The target is a glyoxalase/fosfomycin resistance/dioxygenase domain-containing protein from Weeksellaceae.

Target sequence: MITDIIAKLPMRQKELTSDFYKKLGFTVFGNEFDHYLMLQKDDLQLHFFEFKNLVPDENYGQIYIRTTSIENLYNSFIENKVPIHSNGNLAEKPWGQKEFSILDPDNNLITFGETLN

Starting binder sequence: MTKFEKLKQKAQQAFDDFVESFSESNELTEKQIKLIEEDKEELDDVLENGTYEQVLFFYMYYRSQ

Predicted starting complex, target first:
Amino acid sequence: MITDIIAKLPMRQKELTSDFYKKLGFTVFGNEFDHYLMLQKDDLQLHFFEFKNLVPDENYGQIYIRTTSIENLYNSFIENKVPIHSNGNLAEKPWGQKEFSILDPDNNLITFGETLN
Amino acid sequence: MTKFEKLKQKAQQAFDDFVESFSESNELTEKQIKLIEEDKEELDDVLENGTYEQVLFFYMYYRSQ
Repeated sequence: MITDIIAKLPMRQKELTSDFYKKLGFTVFGNEFDHYLMLQKDDLQLHFFEFKNLVPDENYGQIYIRTTSIENLYNSFIENKVPIHSNGNLAEKPWGQKEFSILDPDNNLITFGETLN
Repeated sequence: MTKFEKLKQKAQQAFDDFVESFSESNELTEKQIKLIEEDKEELDDVLENGTYEQVLFFYMYYRSQ
């Protein structure tokens, strides 16, 4: 019986990552470690490992987050002043999803999507 | 070629690769073609008028599609 899958993404500076994801509604979860960050939102966890020498333009870290109310989520990110580039604005995609995307401080690609019907 | 110019070439290539792969894997509907054309127009504007960060975002997004 498998109970969870948890993504681990690289970060260069724990405080920058923590501050960024708090704007997305994540909270720090569990024990505090200097080189590891654990975040929670709803029933989901997202973890980060320290990689000080990461070259952000070469980072392939990414996750896809499904939601049932993507317009509300997008609007809440705008209200919380999350920087969303024009290319990452909420839009329908040819693969049948409505999506918006952001890059975190280390260029991890975070895409939020809802299936169009 | 500058770093920015190289990034523009990568972004254009990533988009072209996506379109080629997507078109080969699917019979495209008129709606899908229109959506791809809209993204192409955005790419063209970003390549001509965009910042380094806008081009980088486009590259990072489409290289994974």

Every structure and outcome below is computed by a structure prediction model, and none has been tested in the laboratory.

## Mutant 1: aspartate in place of Glu42

After aspartate replaces Glu42, on the binder's second helix, the binder is predicted to bind about as before. In the starting design, the Glu42 side chain hydrogen-bonds to the backbone of target Asn87, in a loop, and rests against that residue. Aspartate keeps the negative charge but is shorter, and it holds no steady contact. The lost contact therefore seems to contribute little. The starting design remains the working design.

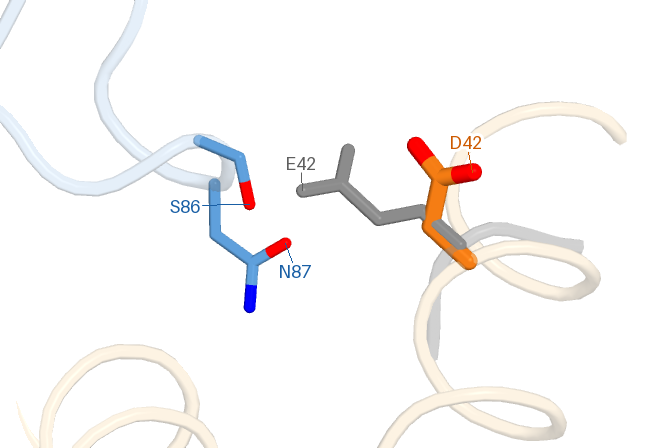
Aspartate in place of Glu42, near target Ser86 and Asn87; the old side chain is gray, the new one orange and the target's residues blue. Dashes in these pictures mark polar contacts in a single prediction; a bond that most other predictions lack is treated as absent in the text.

## Mutant 2: replacements at Gln32, Asp39 and Leu56

This mutant carries leucine in place of Gln32, isoleucine in place of Asp39 (both helix 2) and lysine in place of Leu56 (helix 3). In this model, the three replacements appear to leave the binder far better at binding the target. Leu32 keeps contact with target Pro94 but loses a hydrogen bond to its backbone. Ile39 gives up a salt bridge with target Lys93 and lies against Pro94 instead. Lys56 still contacts target Asp57, adds Tyr60, and hydrogen-bonds to the backbone of Asn59. A positive charge near Asp57 plausibly helps, but the trial cannot divide the credit. Binder Lys3 and Tyr52 lose their polar contacts with Asp57, so the gain is not uniform. All three replacements enter the working design.

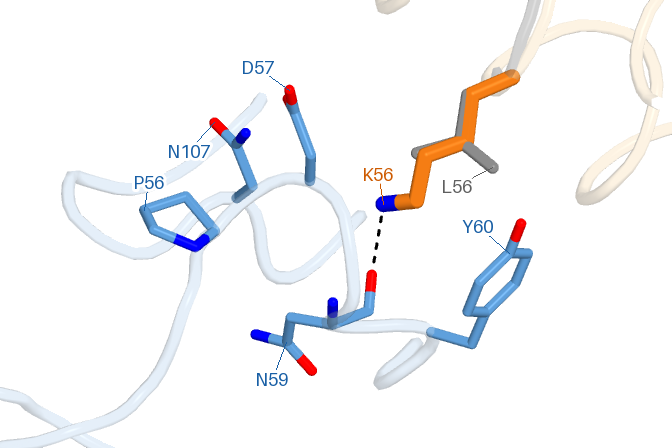
Lysine in place of Leu56, near target Pro56, Asp57, Asn59, Tyr60 and Asn107.

## Mutant 3: replacements at Lys31, Glu42 and Tyr52

Here tyrosine replaces Lys31, leucine replaces Glu42, and glutamate replaces Tyr52 on helix 3. The combined effect on predicted binding is negative. Tyr31 exchanges a salt bridge with target Glu92 for a hydrogen bond and surface contact with the same residue, while Leu42 gains contact with target Asn87. Glu52, however, loses the contact Tyr52 makes with target Asp57. Placing a negative charge near that aspartate may be unfavorable, though the three replacements are not separated. The working design is unchanged.

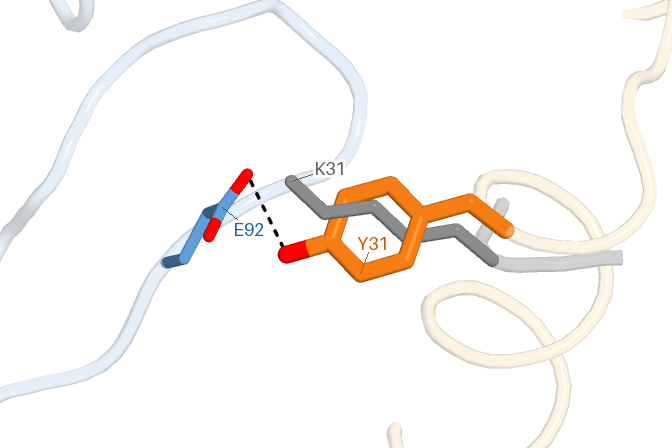
Tyrosine in place of Lys31, near target Glu92.

## Mutant 4: replacements at Leu7, Glu53 and Tyr59

Tyrosine replaces Leu7 on helix 1, while asparagine replaces Glu53 and histidine replaces Tyr59 on helix 3. With these changes, the overall complex seems much more loosely bound in the model. In the working design, Leu7 has only slight contact with target Tyr60, which Tyr59 also covers. Glu53 hydrogen-bonds to target His85 and lies against His85 and Leu103. The mutant's placement is too uncertain for its new contacts to be read, so the cause stays open. None of the three is kept.

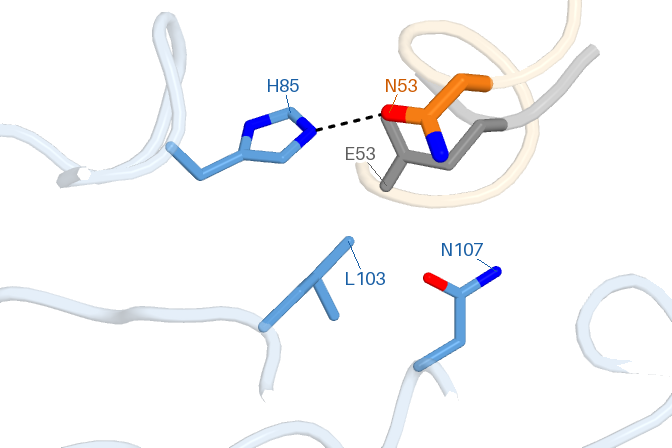
Asparagine in place of Glu53, near target His85, Leu103 and Asn107.

## Mutant 5: replacements at Phe57, Met60 and Tyr61

On helix 3, tyrosine replaces Phe57, arginine replaces Met60 and glutamate replaces Tyr61. After these replacements, the binder is predicted to bind far more loosely. Phe57 normally contacts target His85, Asn87, Ser101 and Leu109; Met60 contacts Tyr60 and Leu109; Tyr61 lies against Lys93 and Trp95 and hydrogen-bonds to Glu99. Again the mutant's pose is not reliable enough to show what replaces these contacts. One likely problem is Glu61, which would bring a negative charge toward Glu99. The working design stands.

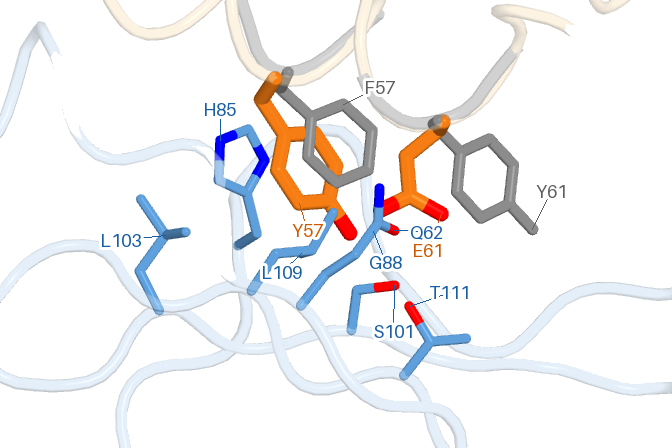
Tyrosine in place of Phe57 and glutamate in place of Tyr61, near target Gln62, His85, Gly88, Ser101, Leu103, Leu109 and Thr111.

## Mutant 6: glycine in place of Glu53

In this model, glycine in place of Glu53 appears to leave the binder far worse at binding the target. Glu53 hydrogen-bonds to target His85 and rests against both His85 and Leu103. Glycine has no side chain to do either, and only a faint contact with His85 survives. The size of the predicted loss suggests that this side chain matters. Glu53 stays in the working design.

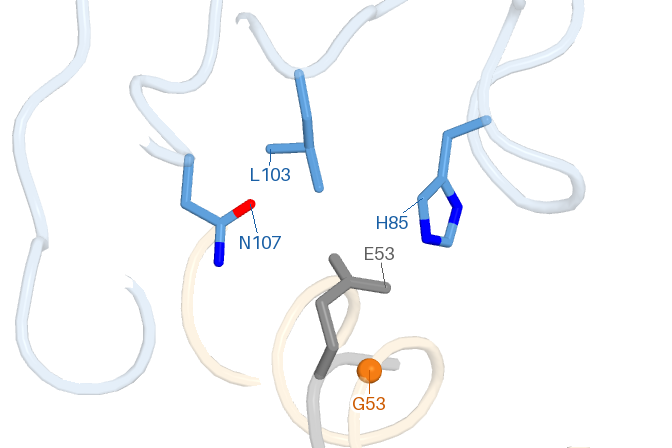
Glycine in place of Glu53, near target His85, Leu103 and Asn107.

## Mutant 7: arginine in place of Glu42

The effect of arginine in place of Glu42 on predicted binding is negative. Glu42 has only marginal contact with target Asn87 in the working design, whereas Arg42 hydrogen-bonds to it. Binder Gln54 also gains a hydrogen bond to Asn87 through its own backbone, while Tyr61 loses contact with target Lys93. The added hydrogen bonds do not explain the poorer result. Glu42 is retained.

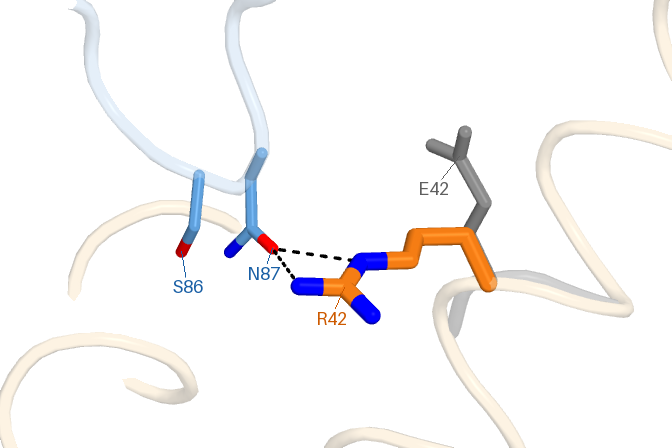
Arginine in place of Glu42, near target Ser86 and Asn87.

## Mutant 8: alanine in place of Lys31

With alanine in place of Lys31, the overall complex seems just as tightly bound in the model. Lys31 forms a salt bridge with target Glu92, on a strand, and alanine is too small to keep any steady contact there. The salt bridge therefore appears to add little to predicted binding. The working design keeps its lysine.

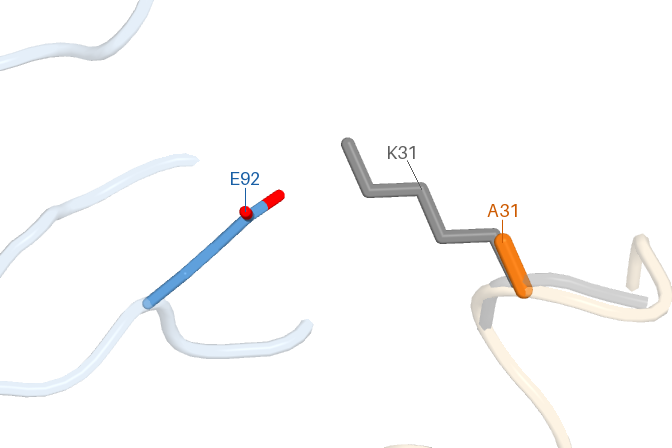
Alanine in place of Lys31, near target Glu92.

## Mutant 9: replacements at Phe18, Gln54 and Met60

Leucine replaces Phe18 on helix 1, while serine replaces Gln54 and phenylalanine replaces Met60 on helix 3. After these changes, the binder is predicted to bind far more loosely. Leu18 keeps target Trp95 but loses Pro94. Ser54 loses the hydrogen bond Gln54 makes to target Ser86, perhaps because it is shorter. Phe60 leaves Tyr60 and Leu109 for Asp57, Leu103 and Asn107, and neighboring contacts shift as well. No single replacement can be blamed. The working design is unchanged.

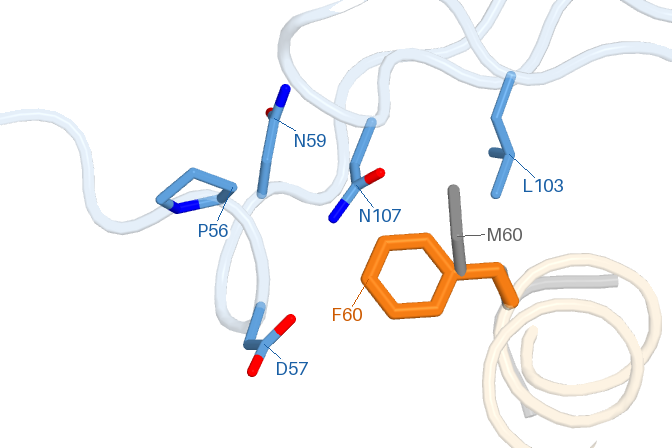
Phenylalanine in place of Met60, near target Pro56, Asp57, Asn59, Leu103 and Asn107.

## Mutant 10: glutamine in place of Leu32

In this model, glutamine in place of Leu32, which restores the starting residue, appears to leave the binder better at binding the target. Leu32 only rests against target Pro94; the Gln32 side chain hydrogen-bonds to that residue's backbone. A polar side chain probably suits this spot because it can satisfy a backbone group that leucine cannot. Phe18 loses its contact with Pro94, evidently at no net cost. Gln32 enters the working design, beside Ile39 and Lys56.

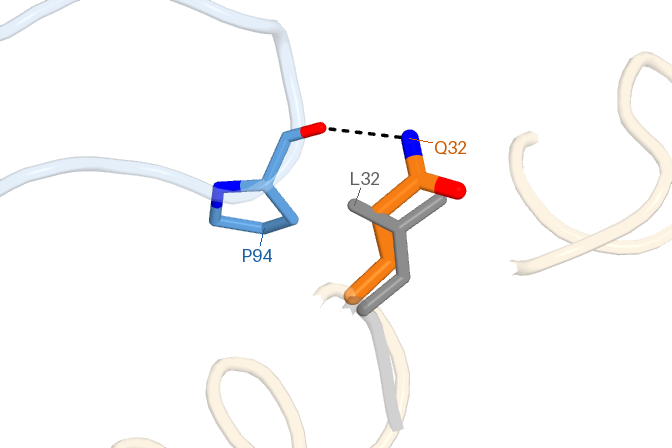
Glutamine in place of Leu32, near target Pro94.

## Mutant 11: phenylalanine in place of Tyr52

The effect of phenylalanine in place of Tyr52 on predicted binding is neutral. Both side chains lie against target Asp57, on a helix. They differ only by a hydroxyl group, which seems to do little for binding here. Tyr52 stays.

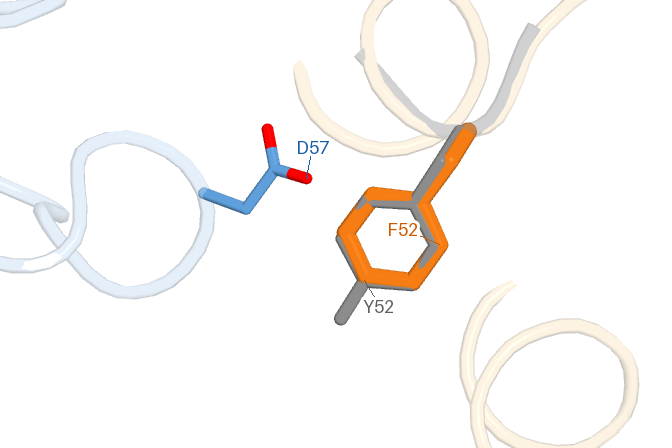
Phenylalanine in place of Tyr52, near target Asp57.

## Mutant 12: asparagine in place of Glu53

With asparagine alone in place of Glu53, the overall complex seems much more loosely bound in the model. Asn53 keeps a hydrogen bond to target His85 but loses the surface contact with His85 and Leu103, and Met60 loses target Gln62. Asparagine's shorter side chain probably reaches too little of the surface. The hydrogen bond alone is evidently not enough, and Glu53 remains.

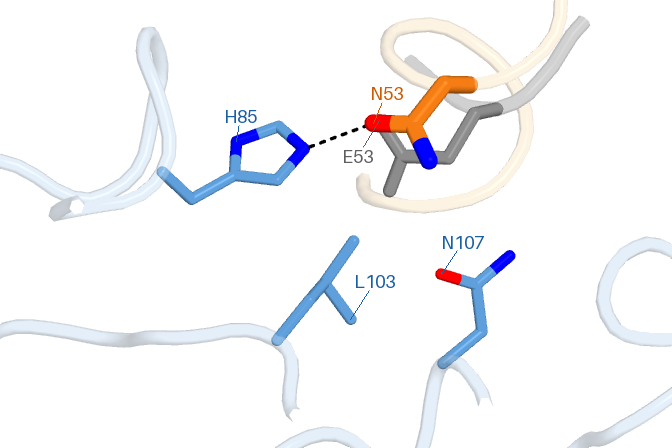
Asparagine in place of Glu53, near target His85, Leu103 and Asn107.

## Mutant 13: histidine in place of Lys56

After histidine replaces Lys56, the binder is predicted to bind far more loosely. Lys56 contacts target Asp57 and Tyr60 and hydrogen-bonds to the backbone of Asn59. His56 has only slight contact with Asp57 and Asn107, probably because it is shorter than lysine. Glu53 also loses its contacts with target His85. Lys56 is kept.

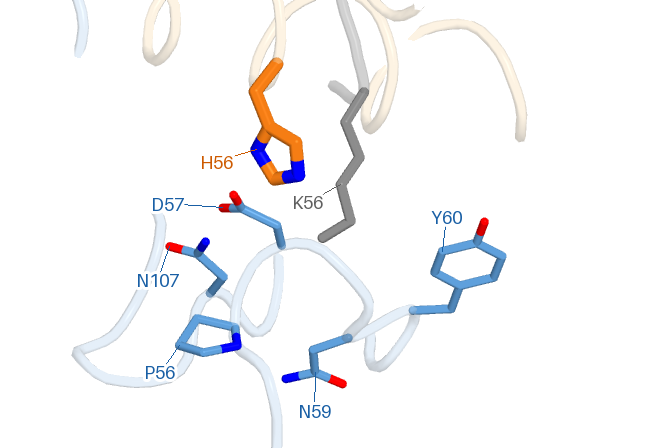
Histidine in place of Lys56, near target Pro56, Asp57, Asn59, Tyr60 and Asn107.

## Mutant 14: lysine in place of Gln65

In this model, lysine in place of Gln65, in the binder's terminal loop, appears to leave the binder no better or worse at binding the target. Gln65 has marginal contact with target Trp95, and Lys65 lies against it more firmly. The extra contact brings no predicted benefit. The working design keeps Gln65.

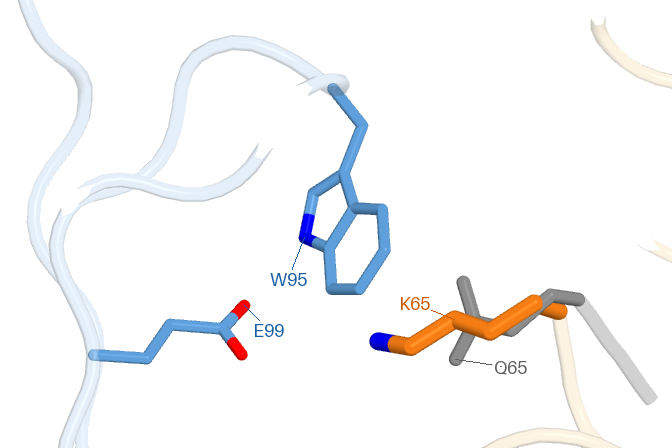
Lysine in place of Gln65, near target Trp95 and Glu99.

## Mutant 15: isoleucine in place of Val46

The effect of isoleucine in place of Val46, on helix 2, on predicted binding is strongly negative. Both side chains make only slight contact with target Asn87. Elsewhere, Phe58 loses Asn87 and Met60 loses Gln62, while Phe57 and Tyr61 gain contacts. These mixed changes do not clearly explain so large a loss. Val46 stays.

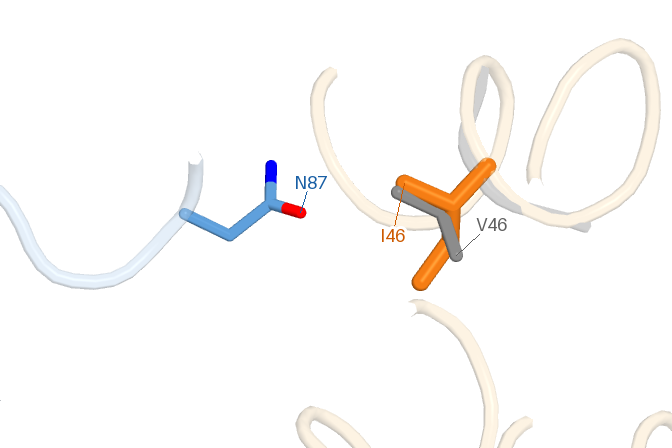
Isoleucine in place of Val46, near target Asn87.

## Mutant 16: replacements at Leu7, Gln54 and Phe57

Valine replaces Leu7 and Phe57, and asparagine replaces Gln54. With these changes, the overall complex seems more loosely bound in the model. Val7 loses its slight contact with target Tyr60. Asn54 keeps the hydrogen bond to Ser86, and its backbone bonds to Asn87. Val57 still meets His85 and Leu103 but loses Asn87, Ser101 and Leu109, plausibly because it is smaller than phenylalanine. The replacements are not separated, and none is adopted.

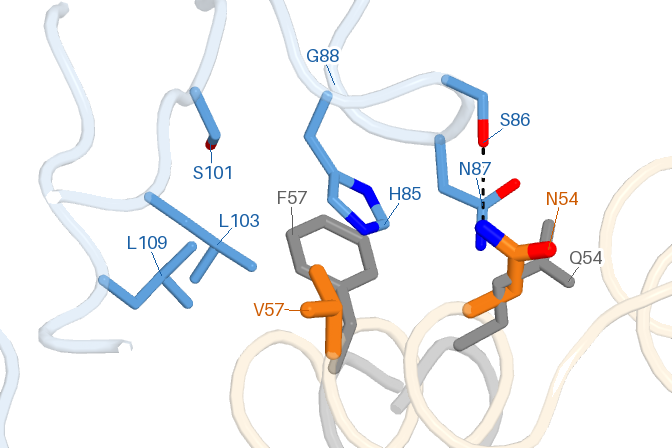
Valine in place of Phe57 and asparagine in place of Gln54, near target His85, Ser86, Asn87, Gly88, Ser101, Leu103 and Leu109.

## Final design and what the target favors

The best design overall is the one from mutant 10, predicted to bind far better than the start. It differs from the start by isoleucine in place of Asp39 and lysine in place of Leu56.

Final binder sequence: MTKFEKLKQKAQQAFDDFVESFSESNELTEKQIKLIEEIKEELDDVLENGTYEQVKFFYMYYRSQ

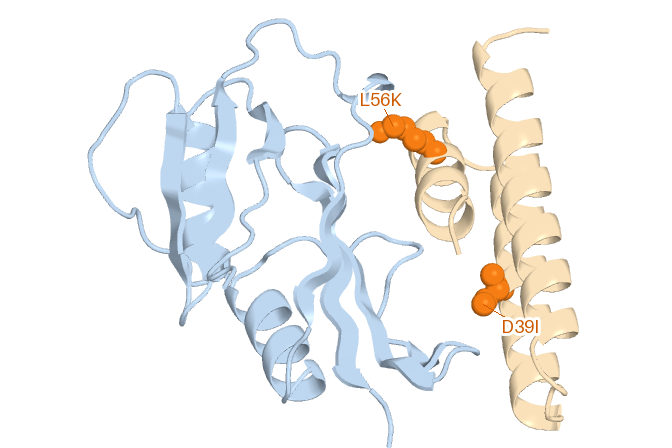
The whole final complex, with the target pale blue, the binder pale orange and the side chains that differ from the start as orange spheres.

The predictions favor a third helix that carries most of the interface. Position 53 needs glutamate: glycine and asparagine each cost much when tried alone, and both lose contact with target Leu103. Position 56 favors lysine, which reaches Asp57, Tyr60 and the Asn59 backbone; histidine is much poorer. Phe57, Met60 and Tyr61 cover His85, Leu109, Trp95 and their neighbors, and are best kept, although their replacements were only tried in combination. The same caution applies to Gln54.

On helix 2, glutamine is favored over leucine at position 32, facing the Pro94 backbone. Ile39 meets Pro94 and belongs to the best design, but its share of the gain is not isolated. Val46 is best left alone, for reasons the contacts do not show. Arginine at position 42 is disfavored, even though it gains a hydrogen bond.

Other positions are more tolerant: alanine at 31, phenylalanine at 52 and lysine at 65 change little. A new salt bridge, hydrogen bond or surface contact is therefore no guarantee of better predicted binding. What the model penalizes most clearly is trimming Glu53 or Lys56.